A phenylalanine, one of an adjacent pair in a loop, stood out in this site on the USG-1 protein homolog of Azotobacter vinelandii, offering a hydrophobic surface near helices bearing charged side chains.

Target sequence: MSPAIDIAIVGATGTVGAAIVEILEERDFPVGQLHLLASPASAGKSVSFKGRNLRVKSIEAFDFAQVRLVFFAAGQAVTRQYASQARAAGCMLVDLSGALPLQQAPRVVAEVNPQVLEKLEAPCQVTSPASQVVALALALAPLRPLVRWRHLGVTACLPVSSLGREGVAELARQTTELLNGRPPKPRFFDRQIAFNLLGRVGDSDTAGHTGLERRLVEESRQVLDAPELKISVTCLMAPVFFGDSLSLAVQASQAIDPSAVRAALERAPGLELIEPDDCPTVIGDAVGQDVAYVGRVRTGVDDACELDLWIASDNVRKGSALNAVQLAELLIKQGR

Starting minibinder, 97 residues: SEDQVWEMFYYALRMWFIAMLKMRRGDKEGAIKKLERAKKIFEEIKRLNPDDPEIKELVKKIDELIEEVKRGDPNALEKVEELLTELFEILYELMES

The predicted pose of the binder on its target:
Amino acid sequence: MSPAIDIAIVGATGTVGAAIVEILEERDFPVGQLHLLASPASAGKSVSFKGRNLRVKSIEAFDFAQVRLVFFAAGQAVTRQYASQARAAGCMLVDLSGALPLQQAPRVVAEVNPQVLEKLEAPCQVTSPASQVVALALALAPLRPLVRWRHLGVTACLPVSSLGREGVAELARQTTELLNGRPPKPRFFDRQIAFNLLGRVGDSDTAGHTGLERRLVEESRQVLDAPELKISVTCLMAPVFFGDSLSLAVQASQAIDPSAVRAALERAPGLELIEPDDCPTVIGDAVGQDVAYVGRVRTGVDDACELDLWIASDNVRKGSALNAVQLAELLIKQGR
Amino acid sequence: SEDQVWEMFYYALRMWFIAMLKMRRGDKEGAIKKLERAKKIFEEIKRLNPDDPEIKELVKKIDELIEEVKRGDPNALEKVEELLTELFEILYELMES
């Protein structure tokens, strides 16, 4: 029986932070004191936990010596501002923002590379990777013994919730404007997102890649333990509220056996293989679930060395909050 | 405030989609839990907008729908899906005012 642990959740009023609170309760995590932290503007709100109401506190006055474990479920700027304090106080850190360097806070997906946690020096810092990396790693890790990879092509269709409440608000507002016969007025996006696709998420660097695209490359290599893997990524914004949808194309050195691939996917932890004549969707399958969904598993039209597949995953739950709680569970199981 | 309403709507919408999925999969208890979470959010929006008859009517419809799900009404899923359109209309009107 693990002793209770005092915990802080930074970003507790956001969707991911709230999902962490919910999952801690659902899984009966050994929570001692639970401190819910947010900006001063959000302080004073109530959050339910185990039938009791907890008050959200301002992060500005918080003493991290009170807790052993901190979830950083806010933006990168908040992690950069407070992570050093929390570490100096001796806290284990689970960052969801990706602000900490890969060498300092390695990216871990609970079902894929949990052994990385055993090598961390105390106090441990770990990152739950981008939700798209969680999803692709769950599908691709089971295939590593079967397929020698040369290249991975990723098209990631991101929901507006990946940009937070402003993105969700704008999709909702533009959709309502159009359905009521009014011209949409973009405020958060630079153009119409309702009934549209935006082929870029964030600003491009001089070579034409966005920060998110580079992040997916770096994090995928680390999580899959594939530093030599060549990865091509396009992230687009889809007019979808919740859930990541990914198209993956794997180029292998040798012909791929689809039966062996399907068998590996059926056994893979954290993953559900959809029926061969169907395709998973975020609304129909993935939202609110503890697994990612994979389908459309097939070899290339003209290339038996190519494997193509589709993934639907909840960017908030499995892709973020659930993976983060699973990492914390693994850390406390190791006595850390 | 307008930011508070959008934050509440974000949460309610997510709970609503999860409830619909759980109903399609036969997880009635899970669906009820998510609908109850959504209802609490709309009750708070109602408290912040006490003179808005559409928000009041929405909360009432959500209450009735939760009871229909509890009773195992075979049409409950369709009603949950139909109410989604009404959620967007009410939000639009709140943002206009």

All structures and binding effects described here were computed, not measured.

Variant 1 changed binder leucine 21 to arginine and threonine 85 to tyrosine, and computed binding went down. Leu21 had rested against the target loop around Val287, while Thr85 had no stable contact. The variant could not be placed reliably on the target. A charge may suit that loop poorly, but neither mutation was tested alone.

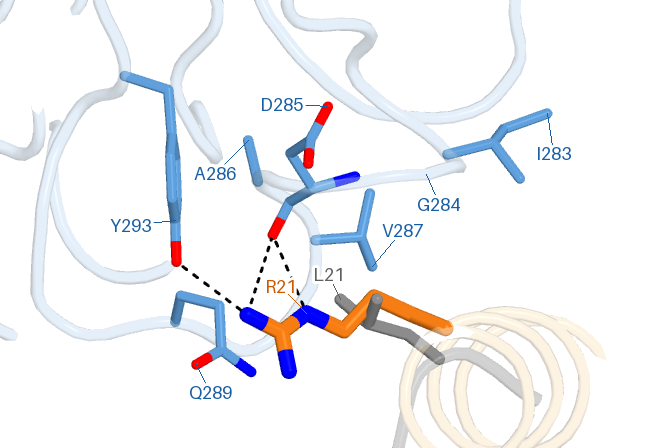
Leucine 21 to arginine, with the old side chain gray, the new one orange and target residues, including Asp285, Val287 and Gln289, blue. These views use one predicted model apiece and draw its polar contacts as dashes; the description keeps to bonds found in a majority of the models.

Variant 2, arginine 25 to histidine with tyrosine 92 to methionine, left predicted affinity about the same. Arg25 had formed a salt bridge with target Asp285 and a hydrogen bond with Tyr293, both of which histidine only grazed. Met92 still lay against target Thr176 but lost tyrosine's hydrogen bond to Arg182. New contacts elsewhere, including with target Glu22, may have compensated. The starting design remained the running best.

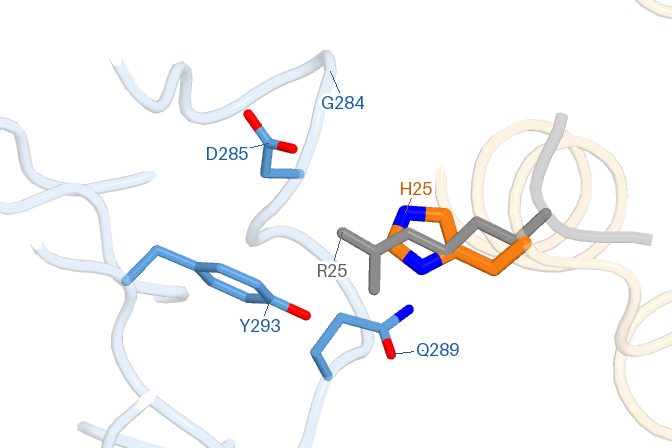
Arginine 25 to histidine beside target Gly284, Asp285, Gln289 and Tyr293.

Variant 3 combined methionine 8 to leucine, methionine 15 to isoleucine and isoleucine 41 to phenylalanine, and roughly matched the running best in silico. None of these positions held a steady target contact before or after, and the set was dropped.

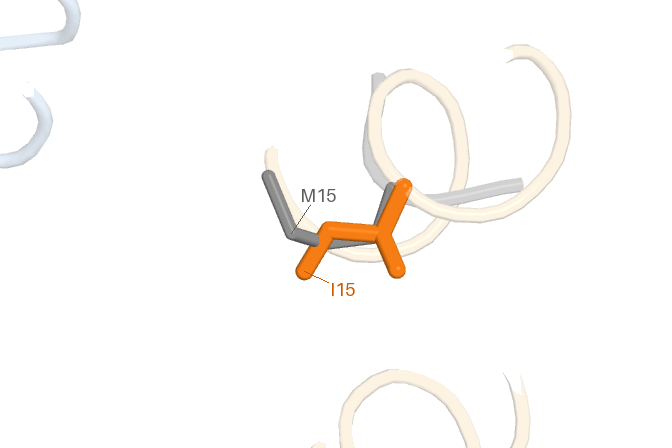
Methionine 15 to isoleucine, with no target residue near enough to draw.

Variant 4 made methionine 15 to isoleucine alone, and predicted affinity was far higher. Met15 had no consistent contact and Ile15 only brushed target Glu22, but the binder shifted. Its Glu7 gained hydrogen bonds to target Thr13 and Ser42 and its Met8 reached target Lys45, while binder Tyr10 and Tyr11 lost hydrogen bonds. The branched side chain may have altered how the helix sat, a benefit apparently masked by the accompanying mutations in variant 3. This became the running best.

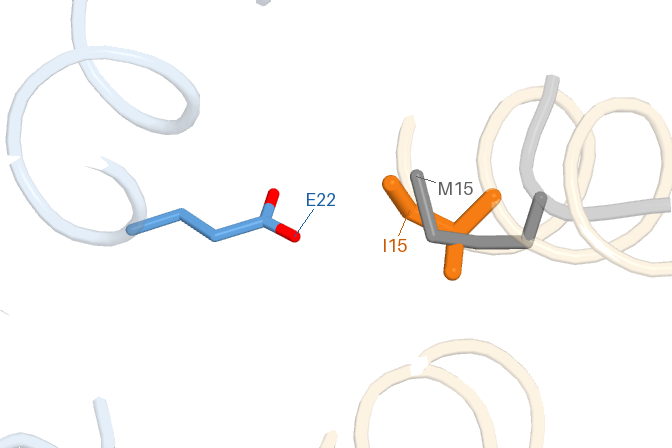
Methionine 15 to isoleucine beside target Glu22.

With methionine 8 to tyrosine, variant 5 underperformed the running best in silico by a wide margin. Tyr8 kept methionine's contact with target Lys45 and added a hydrogen bond to the Ser46 backbone. Binder Glu7 traded its bond with target Thr13 for a salt bridge with Arg165. These contacts did not explain so large a drop.

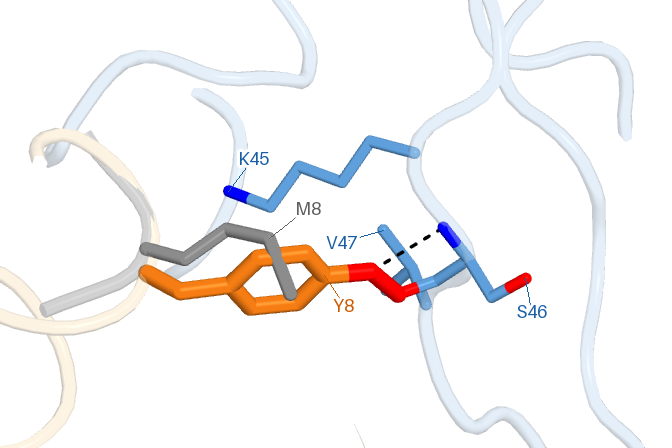
Methionine 8 to tyrosine beside target Lys45, Ser46 and Val47.

Variant 6 carried methionine 8 to leucine, isoleucine 15 to tyrosine and methionine 20 to phenylalanine, and computed binding fell sharply. Tyr15 pressed against target Glu22 and hydrogen-bonded to it, while position 20 still had no stable partner. However, Leu8 lost target Lys45, and binder Glu7 lost its bonds to target Thr13 and Ser42. The bulky ring may have undone the seating that came with isoleucine.

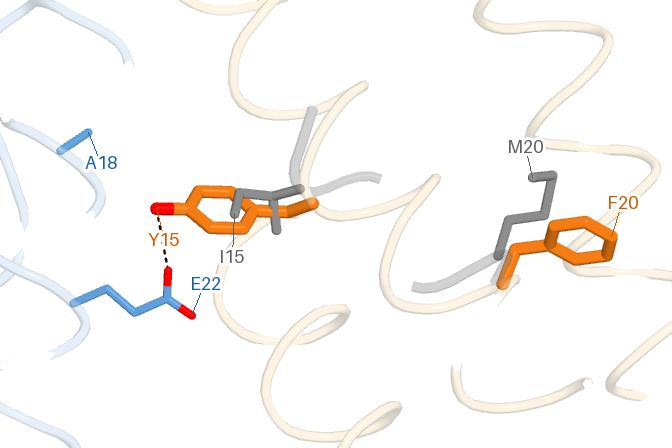
Isoleucine 15 to tyrosine and methionine 20 to phenylalanine, with target Ala18 and Glu22.

Glutamate 7 to glycine, in variant 7, made little difference to predicted affinity. Glutamate's hydrogen bonds to target Thr13 and Ser42 and its salt bridge to Lys45 gave way to glancing contact with Lys45 and Arg165. Those polar bonds perhaps barely repaid the cost of taking a carboxylate out of water. The mutation was not kept.

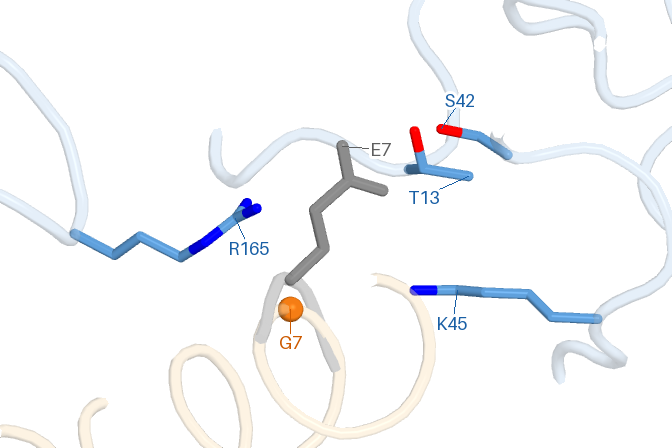
Glutamate 7 to glycine among target Thr13, Ser42, Lys45 and Arg165.

Variant 8 changed tryptophan 6 to methionine, glutamate 7 to methionine, methionine 8 to leucine and leucine 21 to arginine, and predicted affinity was far lower. Trp6 had leaned on target Arg165, positions 7 and 8 on target Lys45, and Leu21 on target Ile283 and Val287. No dependable complex emerged afterwards. Arg21 was shared with variant 1, making it a suspect, though an unproven one.

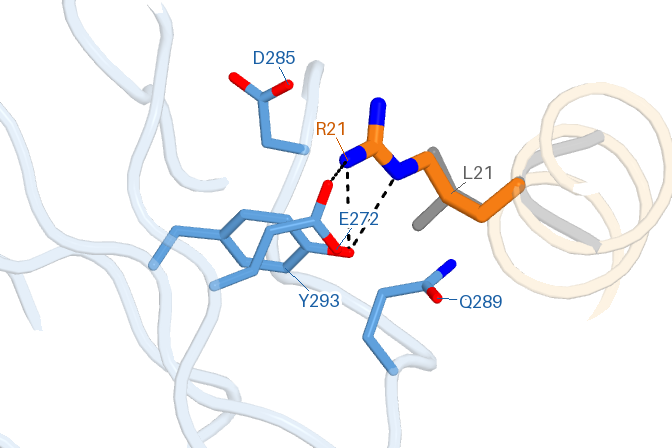
Leucine 21 to arginine, with the old binder overlaid on the new pose near target Glu272, Asp285, Gln289 and Tyr293.

In variant 9, arginine 25 to glutamine plus asparagine 49 to aspartate sent computed binding steeply down. Arg25 had hydrogen-bonded to the target backbone at Ile283, Gly284, Asp285 and Val287, whereas Asn49, in a binder loop, had no lasting contact. Shorter, neutral glutamine probably could not reproduce that network. Still, the new placement was uncertain, Asp49 may have contributed, and histidine at 25 had been tolerated before the binder shifted.

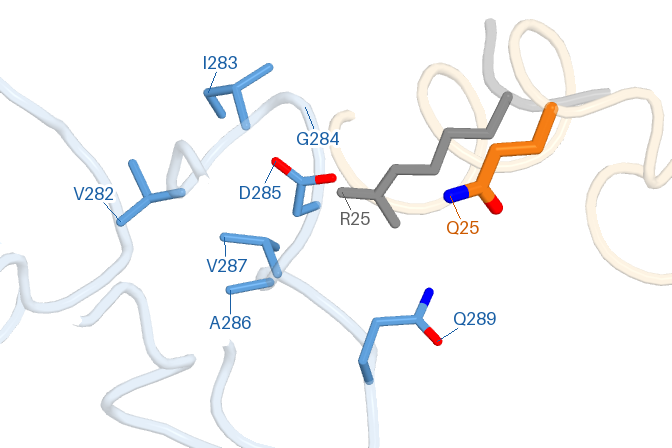
Arginine 25 to glutamine at the target loop spanning Val282 to Gln289.

Variant 10, with methionine 8 to leucine, methionine 20 to phenylalanine and threonine 85 to tyrosine, slightly outperformed the running best in silico. Leu8 met target Lys45 as methionine had, and the other two positions stayed without firm contacts, so the interface offered no clear explanation. All three were carried forward. Their tolerance here pointed further toward Arg21 as the problem in variant 1 and Tyr15 in variant 6.

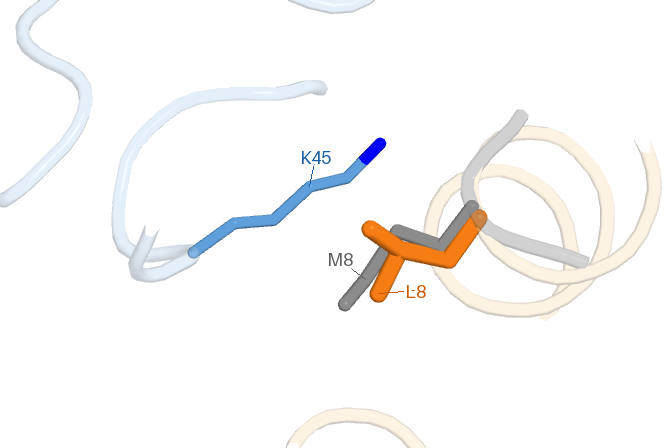
Methionine 8 to leucine beside target Lys45.

Phenylalanine 88 to glycine gave variant 11 a much lower predicted affinity. The ring, on the binder's fourth helix, had covered target Val168, Ala172 and Phe241, and glycine held none of them. Lost hydrophobic burial was the likely cause, though glycine may also have loosened the helix.

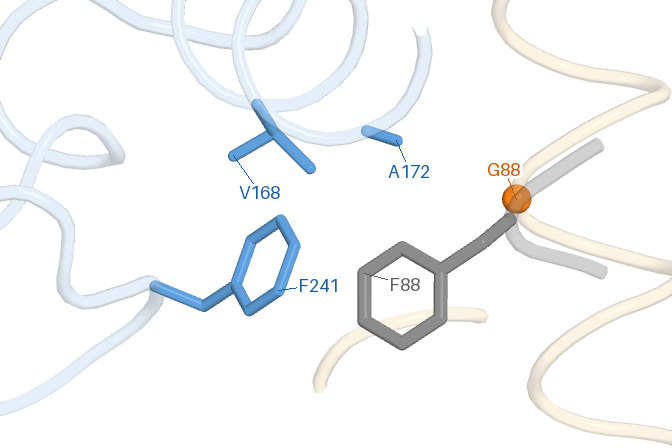
Phenylalanine 88 to glycine opposite target Val168, Ala172 and Phe241.

Variant 12 changed glutamate 7 to methionine, and computed binding went up. Glutamate had hydrogen-bonded to target Thr13 and Ser42 and paired with Lys45 and Arg165. Methionine instead nestled against Thr13, Lys45 and Arg165, and binder Tyr10 regained its hydrogen bond to target Thr15. Lysine and arginine have long nonpolar stems, and since glycine had changed little, added packing seemed a better explanation than removal of charge. This became the running best.

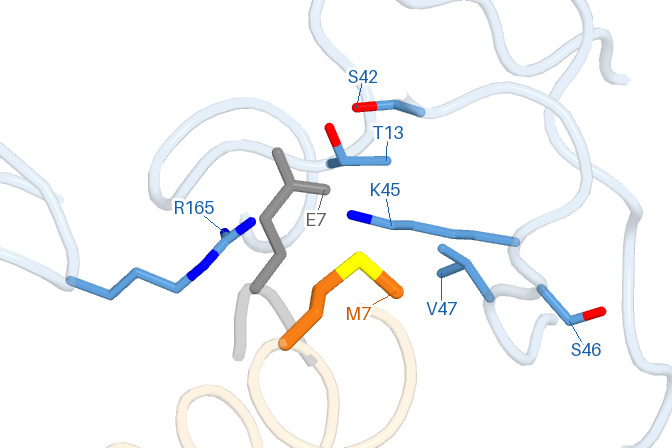
Glutamate 7 to methionine among target Thr13, Ser42, Lys45 and Arg165.

For variant 13, glutamate 44 to lysine, predicted affinity held about level. From the second helix, both side chains hydrogen-bonded to target Asn53, and lysine also bonded to Ser46. This polar patch seemed to accept either charge, and Glu44 stayed.

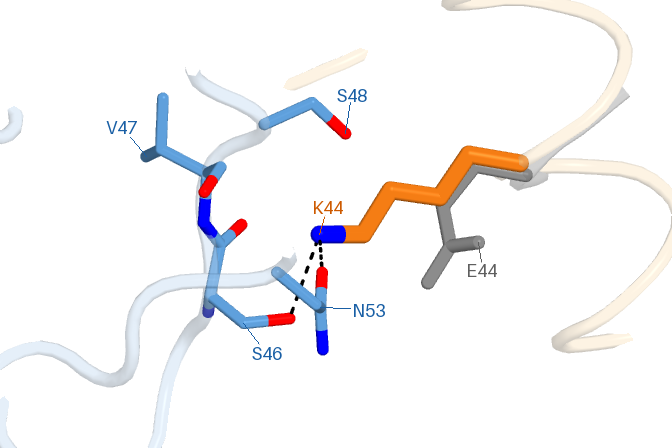
Glutamate 44 to lysine near target Ser46, Val47, Ser48 and Asn53.

Variant 14 paired aspartate 3 to tryptophan with tyrosine 92 to methionine and underperformed badly in silico. Trp3 kept aspartate's contact with target Lys45 and added Ser42 and Arg165. Met92 retained target Ala172 and Arg173 but gave up Ala169 and Thr176, and binder Glu96 lost its salt bridge to target Arg173. Thinner packing on that target helix could have been responsible, but Met92 had been tolerated in variant 2, so Trp3 could not be excluded.

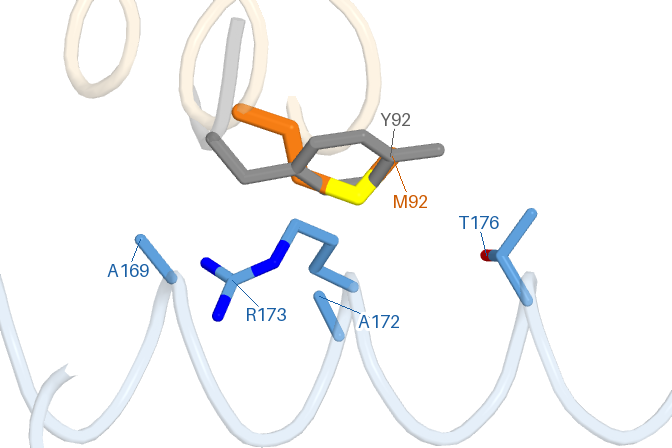
Tyrosine 92 to methionine along target Ala169, Ala172, Arg173 and Thr176.

The overall best was variant 12, with far higher predicted affinity than the start and a confidently modelled interface. It carried Met7, Leu8, Ile15, Phe20 and Tyr85.

Final sequence: SEDQVWMLFYYALRIWFIAFLKMRRGDKEGAIKKLERAKKIFEEIKRLNPDDPEIKELVKKIDELIEEVKRGDPNALEKVEELLYELFEILYELMES

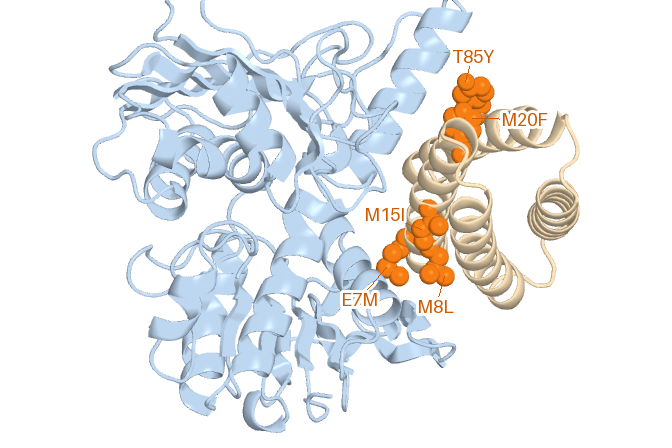
The whole final complex, with the target pale blue, the binder pale orange and side chains that differ from the start as orange spheres.

Against this target, the predictions favored a largely hydrophobic face built from the binder's first and fourth helices. On the first, Tyr10 and Tyr11 engaged the target around Thr13 and Thr15, Phe17 and Leu21 covered target Ile283 and Val287, and Arg25 donated hydrogen bonds to that loop's backbone. On the fourth, the aromatics Phe88 and Tyr92 covered the target from Val168 to Thr176, with Phe88 also reaching target Phe241.

The firmest preferences came from single mutations: branched isoleucine at 15, nonpolar methionine at 7 and a retained hydrophobic ring at 88. The predictions disfavored tyrosine at 8, where methionine or leucine sufficed, and glycine at 88. Less certainly, because they came with other mutations, arginine at 21, tyrosine at 15 and glutamine at 25 looked best avoided. Extra hydrogen bonds alone were a poor guide to computed binding.